# Designing a minibinder for a cyclophilin-like domain

The target is a bacterial protein containing a cyclophilin-like domain, and the binder is a helical miniprotein of 88 residues.

Target sequence: MRTQRLLVAAFLTLPTGTAMADTPIEIRSEWGTVEASLGDNASARALSAMLPITIQMRDHMRQEKTGNLPKGLPDTKRQQDFSKGTLGLWGSDDFVIYYRGGRVPRPGIVILGSVSGDVSIFDRPGPVSVEIRSHSPAERPSDRGQERKTP

Starting binder: SIEELIEEVLEAYKESKGRGGKIKDKVPEDYDEEEVEILETYATAFENNIGSAEEAKQFFEDLKEALKDQPELVEKILRAFAEVLKEQ

Folding the sequences together gives this model.
């Protein structure tokens, strides 16, 4: 008679890590704070590594806010089309918040990430100072008992 | 001068009440392919996004700053806008 050992050990199957490790960020200004994320490419990782930063942005073509980063980012794949909410890199150091969709000339923009919150707070004329900061998803405020628009 | 061209374009914009022909339909034949793409980018943005003289002024100042390393291209684009807006 074989002894059946019923192992009651709960198998904690850890989910396989995904290559889609987006970095949550906040973009703060006098017009409000929007939630966004940076993608997983060399340019986006370099931007993430320099946060927090404050940059002066100006309106461009009534479709975007653009401002220079403290230093240029490494290059990566570019594209010419973009949608509302895209975070882009023009050249090596022009950070762009696209509040309307469109197309840029060659060589295009790096897609750094996207806005998940209300990007239309930037759909207004004039310059704005923005602070860009990382937001750790592992430290979401839900454990602090405070309901916020930005986790 | 670029500043004089911007004032000319703004006068044409105000006189046309912001309505001109399609700027992208008036691409000068002496533009190379890259210049055409840049003109079409600004023309499309202008047609889609600009609805006041104040916005137009800022648009052309932004264009000047963005293309400051290519002042001859800035002049070519501003002349194309002025011509189209005057045809109203």

The site spans strands and loops of the target. One stretch presents H60, M61, R62 and Q63, while another, from R100 to R106, mixes arginines with the nonpolar V104 and P105. The binder faces them with helices 2 and 3.

All structures and binding changes here are computed, not measured in the lab. Each variant makes two substitutions in the best design so far, and substitutions always refer to the binder.

## Helix 2 and the target's loops

What do E37D and N49I, both in helix 2, do to the starting design? They are predicted to diminish binding greatly. Binder E37 forms a salt bridge with target R106 and hydrogen-bonds to its backbone, while binder N49 hydrogen-bonds to target R100 and the M61 backbone. The variant has no reliable placement, so its contacts are unknown. Aspartate may be too short, and isoleucine's side chain cannot form hydrogen bonds.

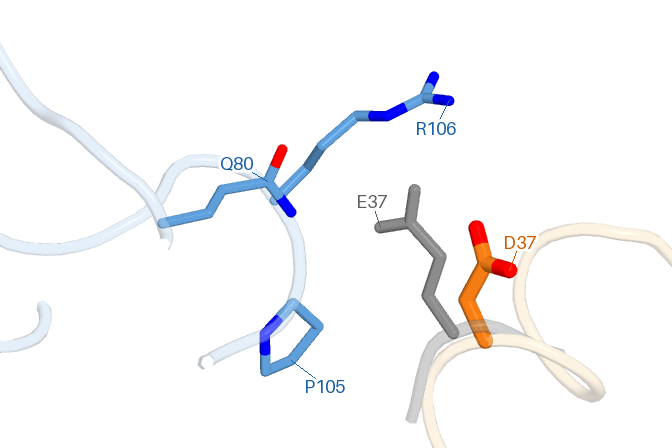
E37D overlaid on the earlier pose near target Q80, P105 and R106, with the old side chain gray, the new one orange and target residues blue. Dashes in these pictures mark polar contacts in a single prediction; the description keeps to bonds found in a majority of the models.

How does E33R in helix 2 fare with E55L in helix 3? This variant is predicted to bind far worse. Binder E33 pairs with target R106, and binder E55 grazes target R62. No dependable arrangement emerges once both acids are gone, plausibly because one arginine now faces another and leucine offers no compensating charge.

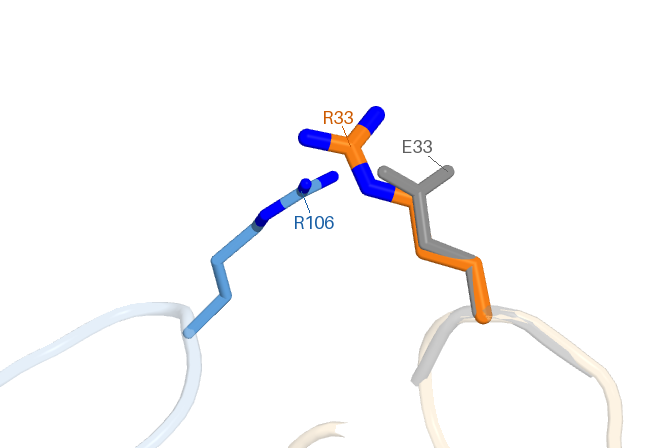
E33R overlaid on the earlier pose beside target R106.

What follows from I38Y and N49K in helix 2? The pair is computed to be highly unfavorable. Binder I38 rests against target P105, and binder N49 lies by target R62 and R100. The new contacts are uncertain, but lysine may be repelled by those arginines, and tyrosine may crowd the proline.

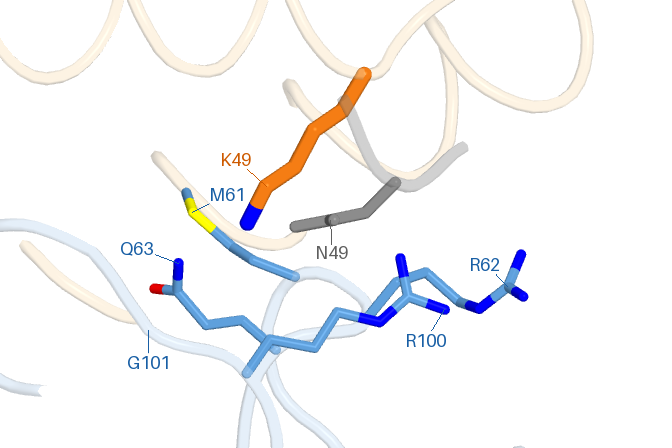
N49K among target M61, R62, Q63, R100 and G101.

What about A45T in helix 2 with E55D in helix 3? Together they are predicted to boost binding greatly, and both are carried forward. Binder T45 keeps alanine's contact with target M61, while binder D55 lies against target R62 and forms a salt bridge that glutamate did not. Elsewhere, binder T41 reaches target V104, and binder D62 meets target M61 and hydrogen-bonds to its backbone, although binder E37 and I38 draw away from target P105. The shorter acid may position its charge better, but neither substitution can be credited alone.

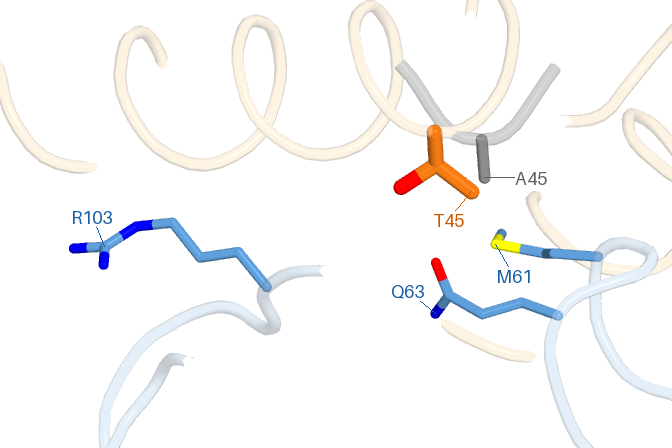
A45T beside target M61, Q63 and R103.

How does this new design respond to N49V in helix 2 and A66T in helix 3? Predicted binding is much worse. Binder N49 now hydrogen-bonds to target Q63 and the M61 backbone, and through its own backbone to target R100; binder A66 only brushes target H60. The variant's position is unresolved, and losing the asparagine amide is a plausible cause.

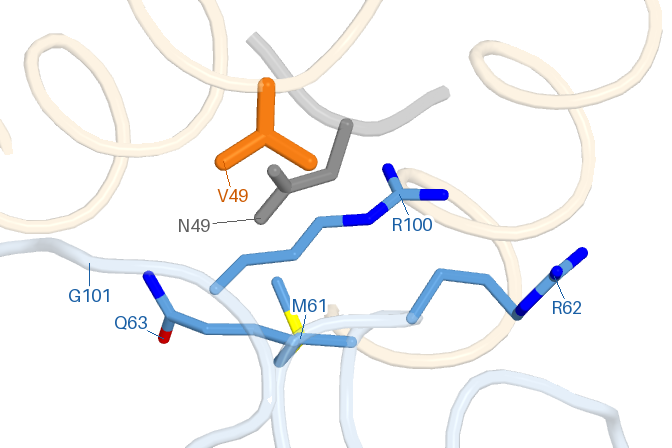
N49V with target M61, R62, Q63, R100 and G101.

## Around target H60, M61 and Q63

What happens with Y42F in helix 2 and D62H in helix 3? They are predicted to destabilize the complex severely. Binder Y42 touches target M61 and P105, while binder D62 sits against target H60 and M61 and bonds to the latter's backbone. No trustworthy placement remains. Histidine may not reproduce aspartate's hydrogen bond, though the missing tyrosine hydroxyl could also matter.

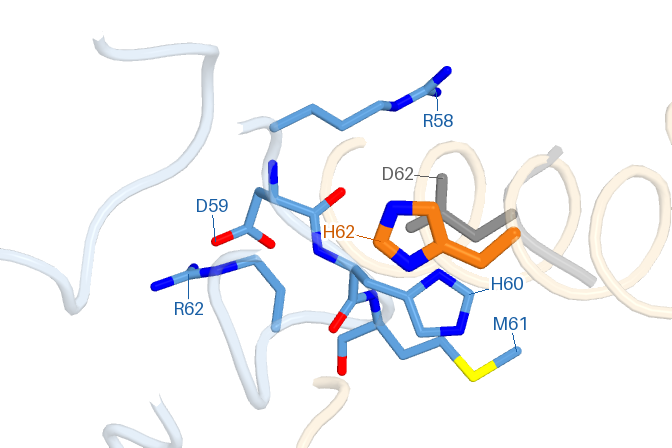
D62H superimposed on the earlier pose, with target R58 through R62.

And with Y42I and D62N at the same positions? The result is computed to be very unfavorable, with no clear binding geometry. Isoleucine lacks the ring that covers target M61 and P105. Asparagine keeps aspartate's shape but loses its charge, which may weaken the hydrogen bond to the target's backbone. Either change could be responsible.

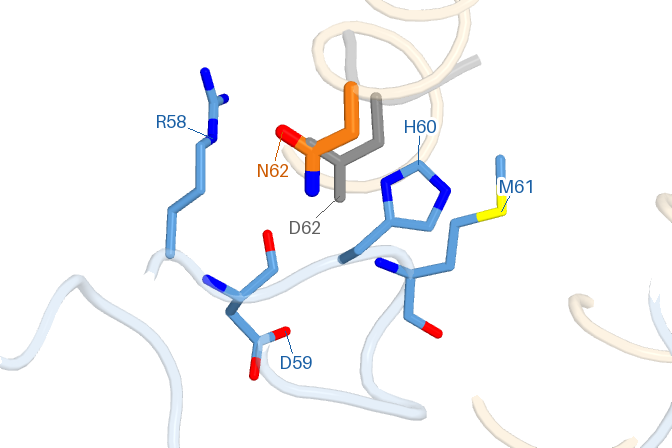
D62N superimposed on the earlier pose, with target R58 through M61.

What is the effect of T41I and N49Y in helix 2? The variant is predicted to bind much worse. Binder T41 lies against target V104 and P105, where isoleucine seems chemically reasonable. Tyrosine, however, may be too bulky for the niche that binder N49 occupies beside target Q63. The new contacts are too uncertain to settle this.

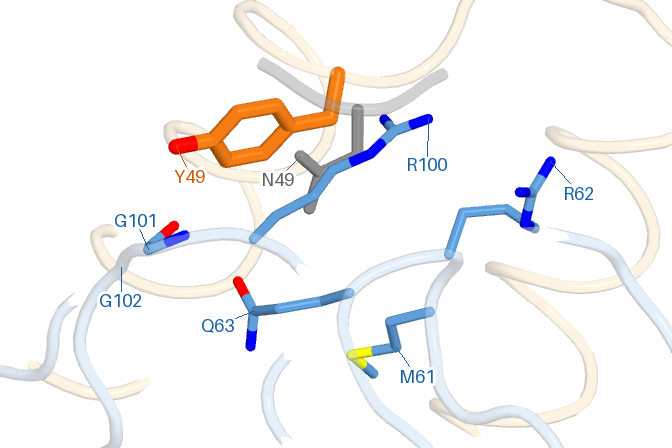
N49Y set on the earlier pose, near target M61 through Q63 and R100 through G102.

## Helix 3 and its neighbors at target M61 and R62

How do E34A in helix 2 and D55K in helix 3 perform? They are predicted to diminish binding sharply, leaving the binder without a definite position. Binder E34 only skims target R106, whereas binder D55 forms the salt bridge with target R62. Lysine probably turns that attraction into repulsion.

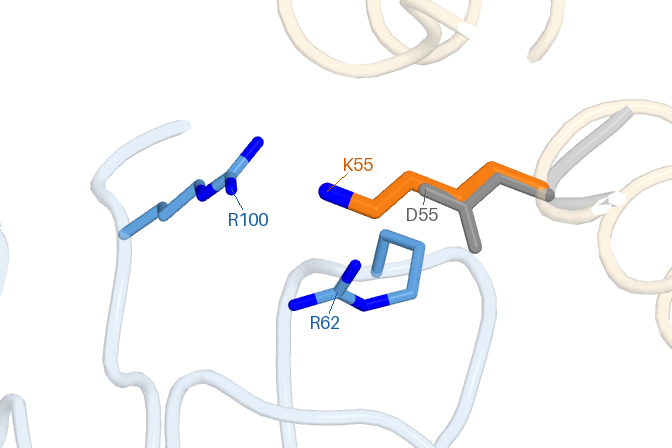
D55K overlaid on the earlier pose beside target R62 and R100.

What if helix 3 takes D55N and Q58F? This is computed to be strongly unfavorable, and no reliable interface emerges. Neutral asparagine cannot keep the salt bridge to target R62, suggesting that shape alone is insufficient there. Binder Q58 has no lasting target contact, so phenylalanine may also leave a hydrophobic ring exposed.

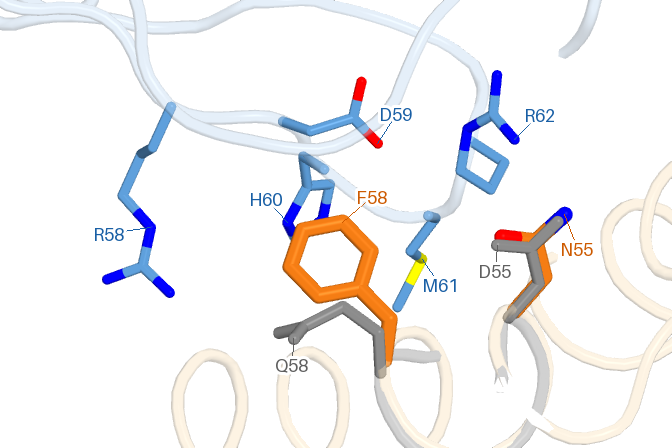
D55N and Q58F set on the earlier pose, with target R58 through R62.

What comes of D62Y and A66Q, further along helix 3? The pair is predicted to destabilize the complex greatly. Binder D62 fits against target H60 and M61, with binder A66 at the fringe of that histidine. The variant's contacts cannot be assigned, but both replacements are larger and may crowd this edge, disrupting the bond to the target's backbone.

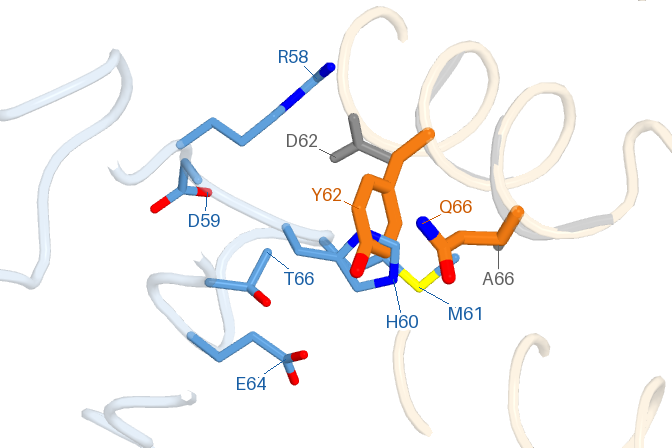
D62Y and A66Q overlaid on the earlier pose, near target R58 through M61, E64 and T66.

How does T45Y in helix 2 combine with I50F in the following loop? The variant is predicted to bind far worse, with no settled orientation. Binder T45 touches target M61, and binder I50 leans on target R62. Aromatic rings can suit both methionine and arginine, but here there may be too little room for them.

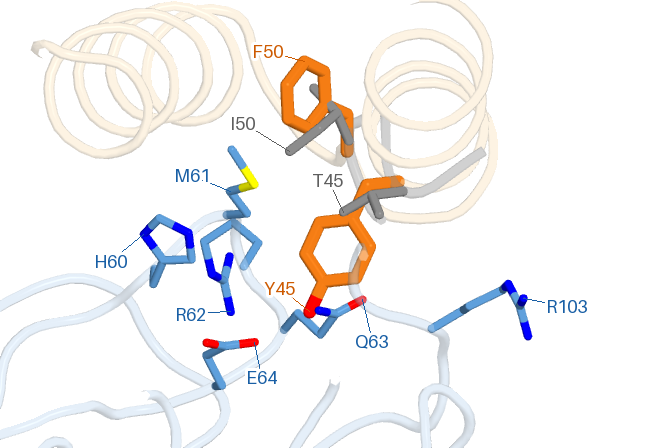
T45Y and I50F superimposed on the earlier pose, near target H60 through E64 and R103.

What do Q58H and F59Y do in helix 3? They are predicted to diminish binding. Binder H58, like the glutamine before it, makes no persistent target contact, and binder Y59 meets target M61 as phenylalanine does. Binder N49 loses its hydrogen bond to the target M61 backbone. The added hydroxyl may disturb nonpolar packing, but the contacts do not establish a cause.

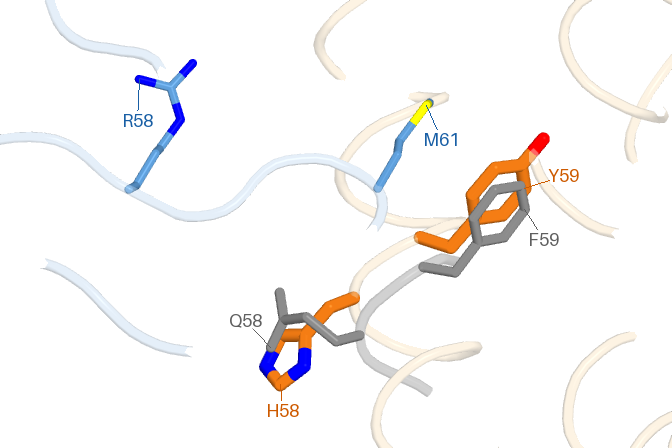
F59Y and Q58H beside target R58 and M61.

What results from K17R in a binder loop and N49E in helix 2? The combination is computed to be highly unfavorable, and its geometry is uncertain. Binder K17 has no regular target partner, so suspicion falls on N49E. An acid might seem suited to target R62 and R100, but glutamate is longer than asparagine and lacks its hydrogen-bond donor.

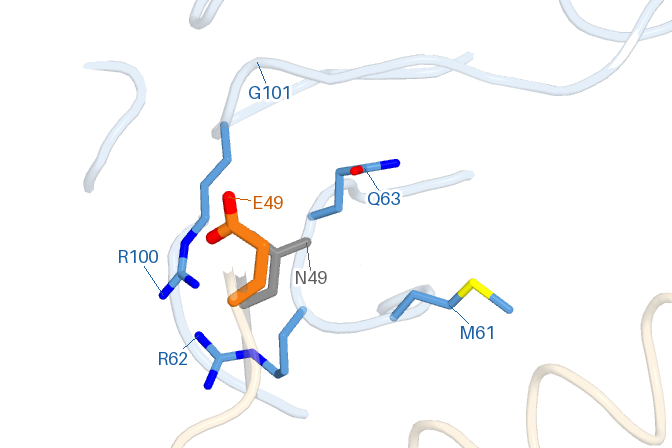
N49E set on the earlier pose, among target M61, R62, Q63, R100 and G101.

Where do E34D in helix 2 and D62L in helix 3 lead? They are predicted to destabilize the complex severely, with no clear placement. E34D preserves the charge at a marginal contact with target R106. Leucine has no side-chain oxygen to bond with the target M61 backbone, making D62L the likelier cause.

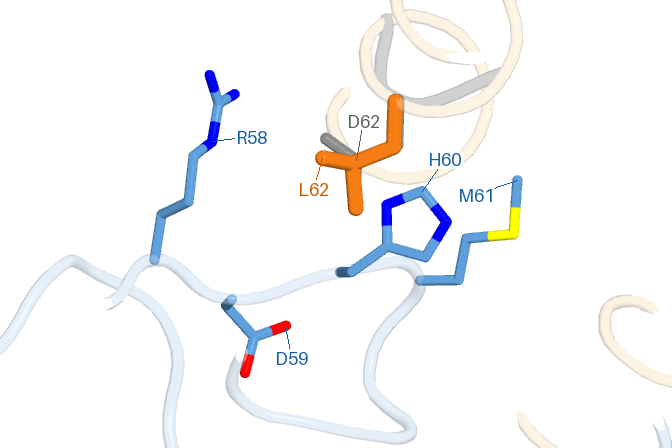
D62L overlaid on the earlier pose, with target R58 through M61.

## The target's R100 to R106 loop and the M61 patch

What happens when helix 2 takes I38H and T41V? They are predicted to stabilize the complex, and both join the best design so far. Binder H38 rests on target P105, which isoleucine only grazed. Binder V41 retains threonine's contacts with target V104 and P105 and adds target R103. Exchanging a hydroxyl for a methyl may suit this nonpolar surface, though the histidine ring could contribute too. Binder N49 again loses its bond to the target M61 backbone, so that bond appears dispensable.

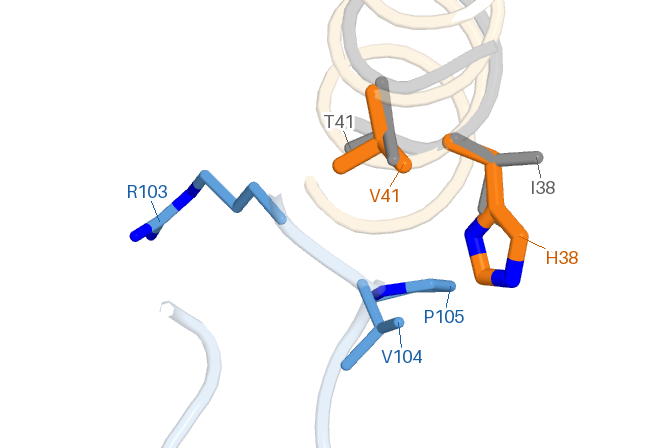
T41V and I38H with target R103, V104 and P105.

How do N48W in helix 2 and F59Q in helix 3 affect this design? It is predicted to bind much worse. Binder N48 scarcely reaches target R100, while binder F59 lies against target M61. The new contacts are unresolved, but glutamine probably covers methionine poorly, and tryptophan may add awkward bulk.

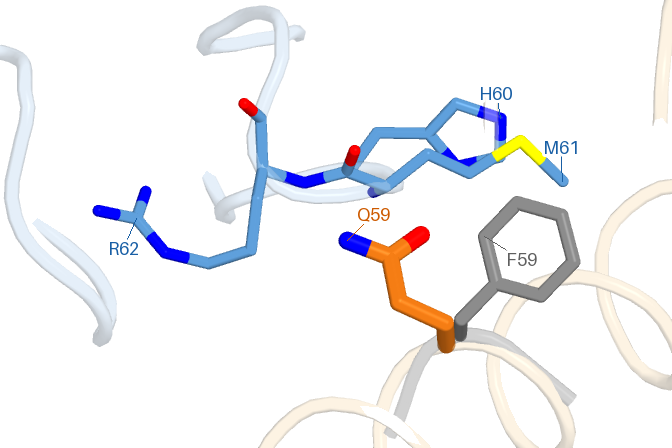
F59Q superimposed on the earlier pose, beside target H60, M61 and R62.

What about E37K in helix 2 with L63K in helix 3? These are predicted to diminish binding greatly, and no dependable complex emerges. Binder E37 hydrogen-bonds to target Q80 and the R106 backbone and pairs with that arginine's charge, while binder L63 touches target M61. One lysine probably introduces repulsion, and the other may bury a charge in a hydrophobic patch.

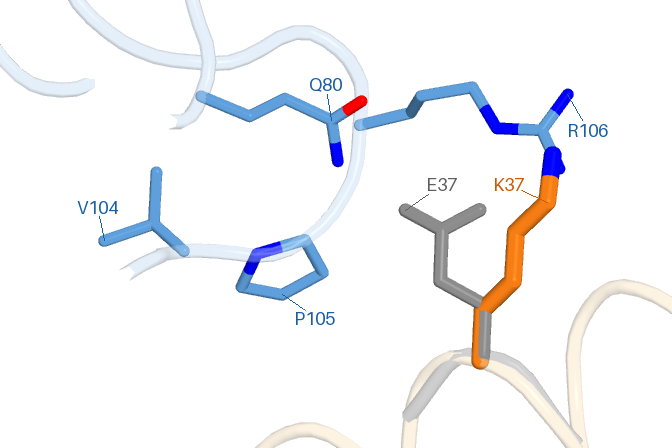
E37K set on the earlier pose, near target Q80, V104, P105 and R106.

## What this target wants from a binder

The best design overall carries I38H, T41V, A45T and E55D. It is predicted to bind far better than the start, with a confidently modelled interface.

Final binder: SIEELIEEVLEAYKESKGRGGKIKDKVPEDYDEEEVEHLEVYATTFENNIGSAEDAKQFFEDLKEALKDQPELVEKILRAFAEVLKEQ

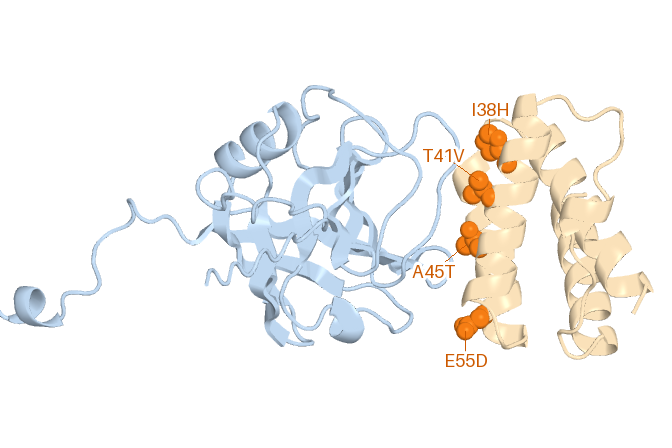
The final complex, with the target pale blue, the binder pale orange and side chains that differ from the start as orange spheres.

Because substitutions come in pairs, preferences at single positions remain inferences. The predictions favor surrounding target M61 with the largely nonpolar surfaces of binder Y42, T45, F59 and L63. At a second patch, they favor a small hydrophobic residue, binder V41, against target R103 through P105, with the ring of binder H38 on the proline.

Around these patches, the predictions favor acids facing arginines: binder E33 and E37 at target R106, and binder D55 at target R62, which binder I50 also flanks. They also favor compact hydrogen-bonding residues, with binder N49 at target Q63 and R100, and binder D62 at the target M61 backbone. Every variant replacing either is predicted to bind far worse.

The predictions disfavor positive charges facing the target's arginines, charged or strongly polar replacements for binder F59 and L63, and bulky rings at binder positions 45, 49, 50 and 62.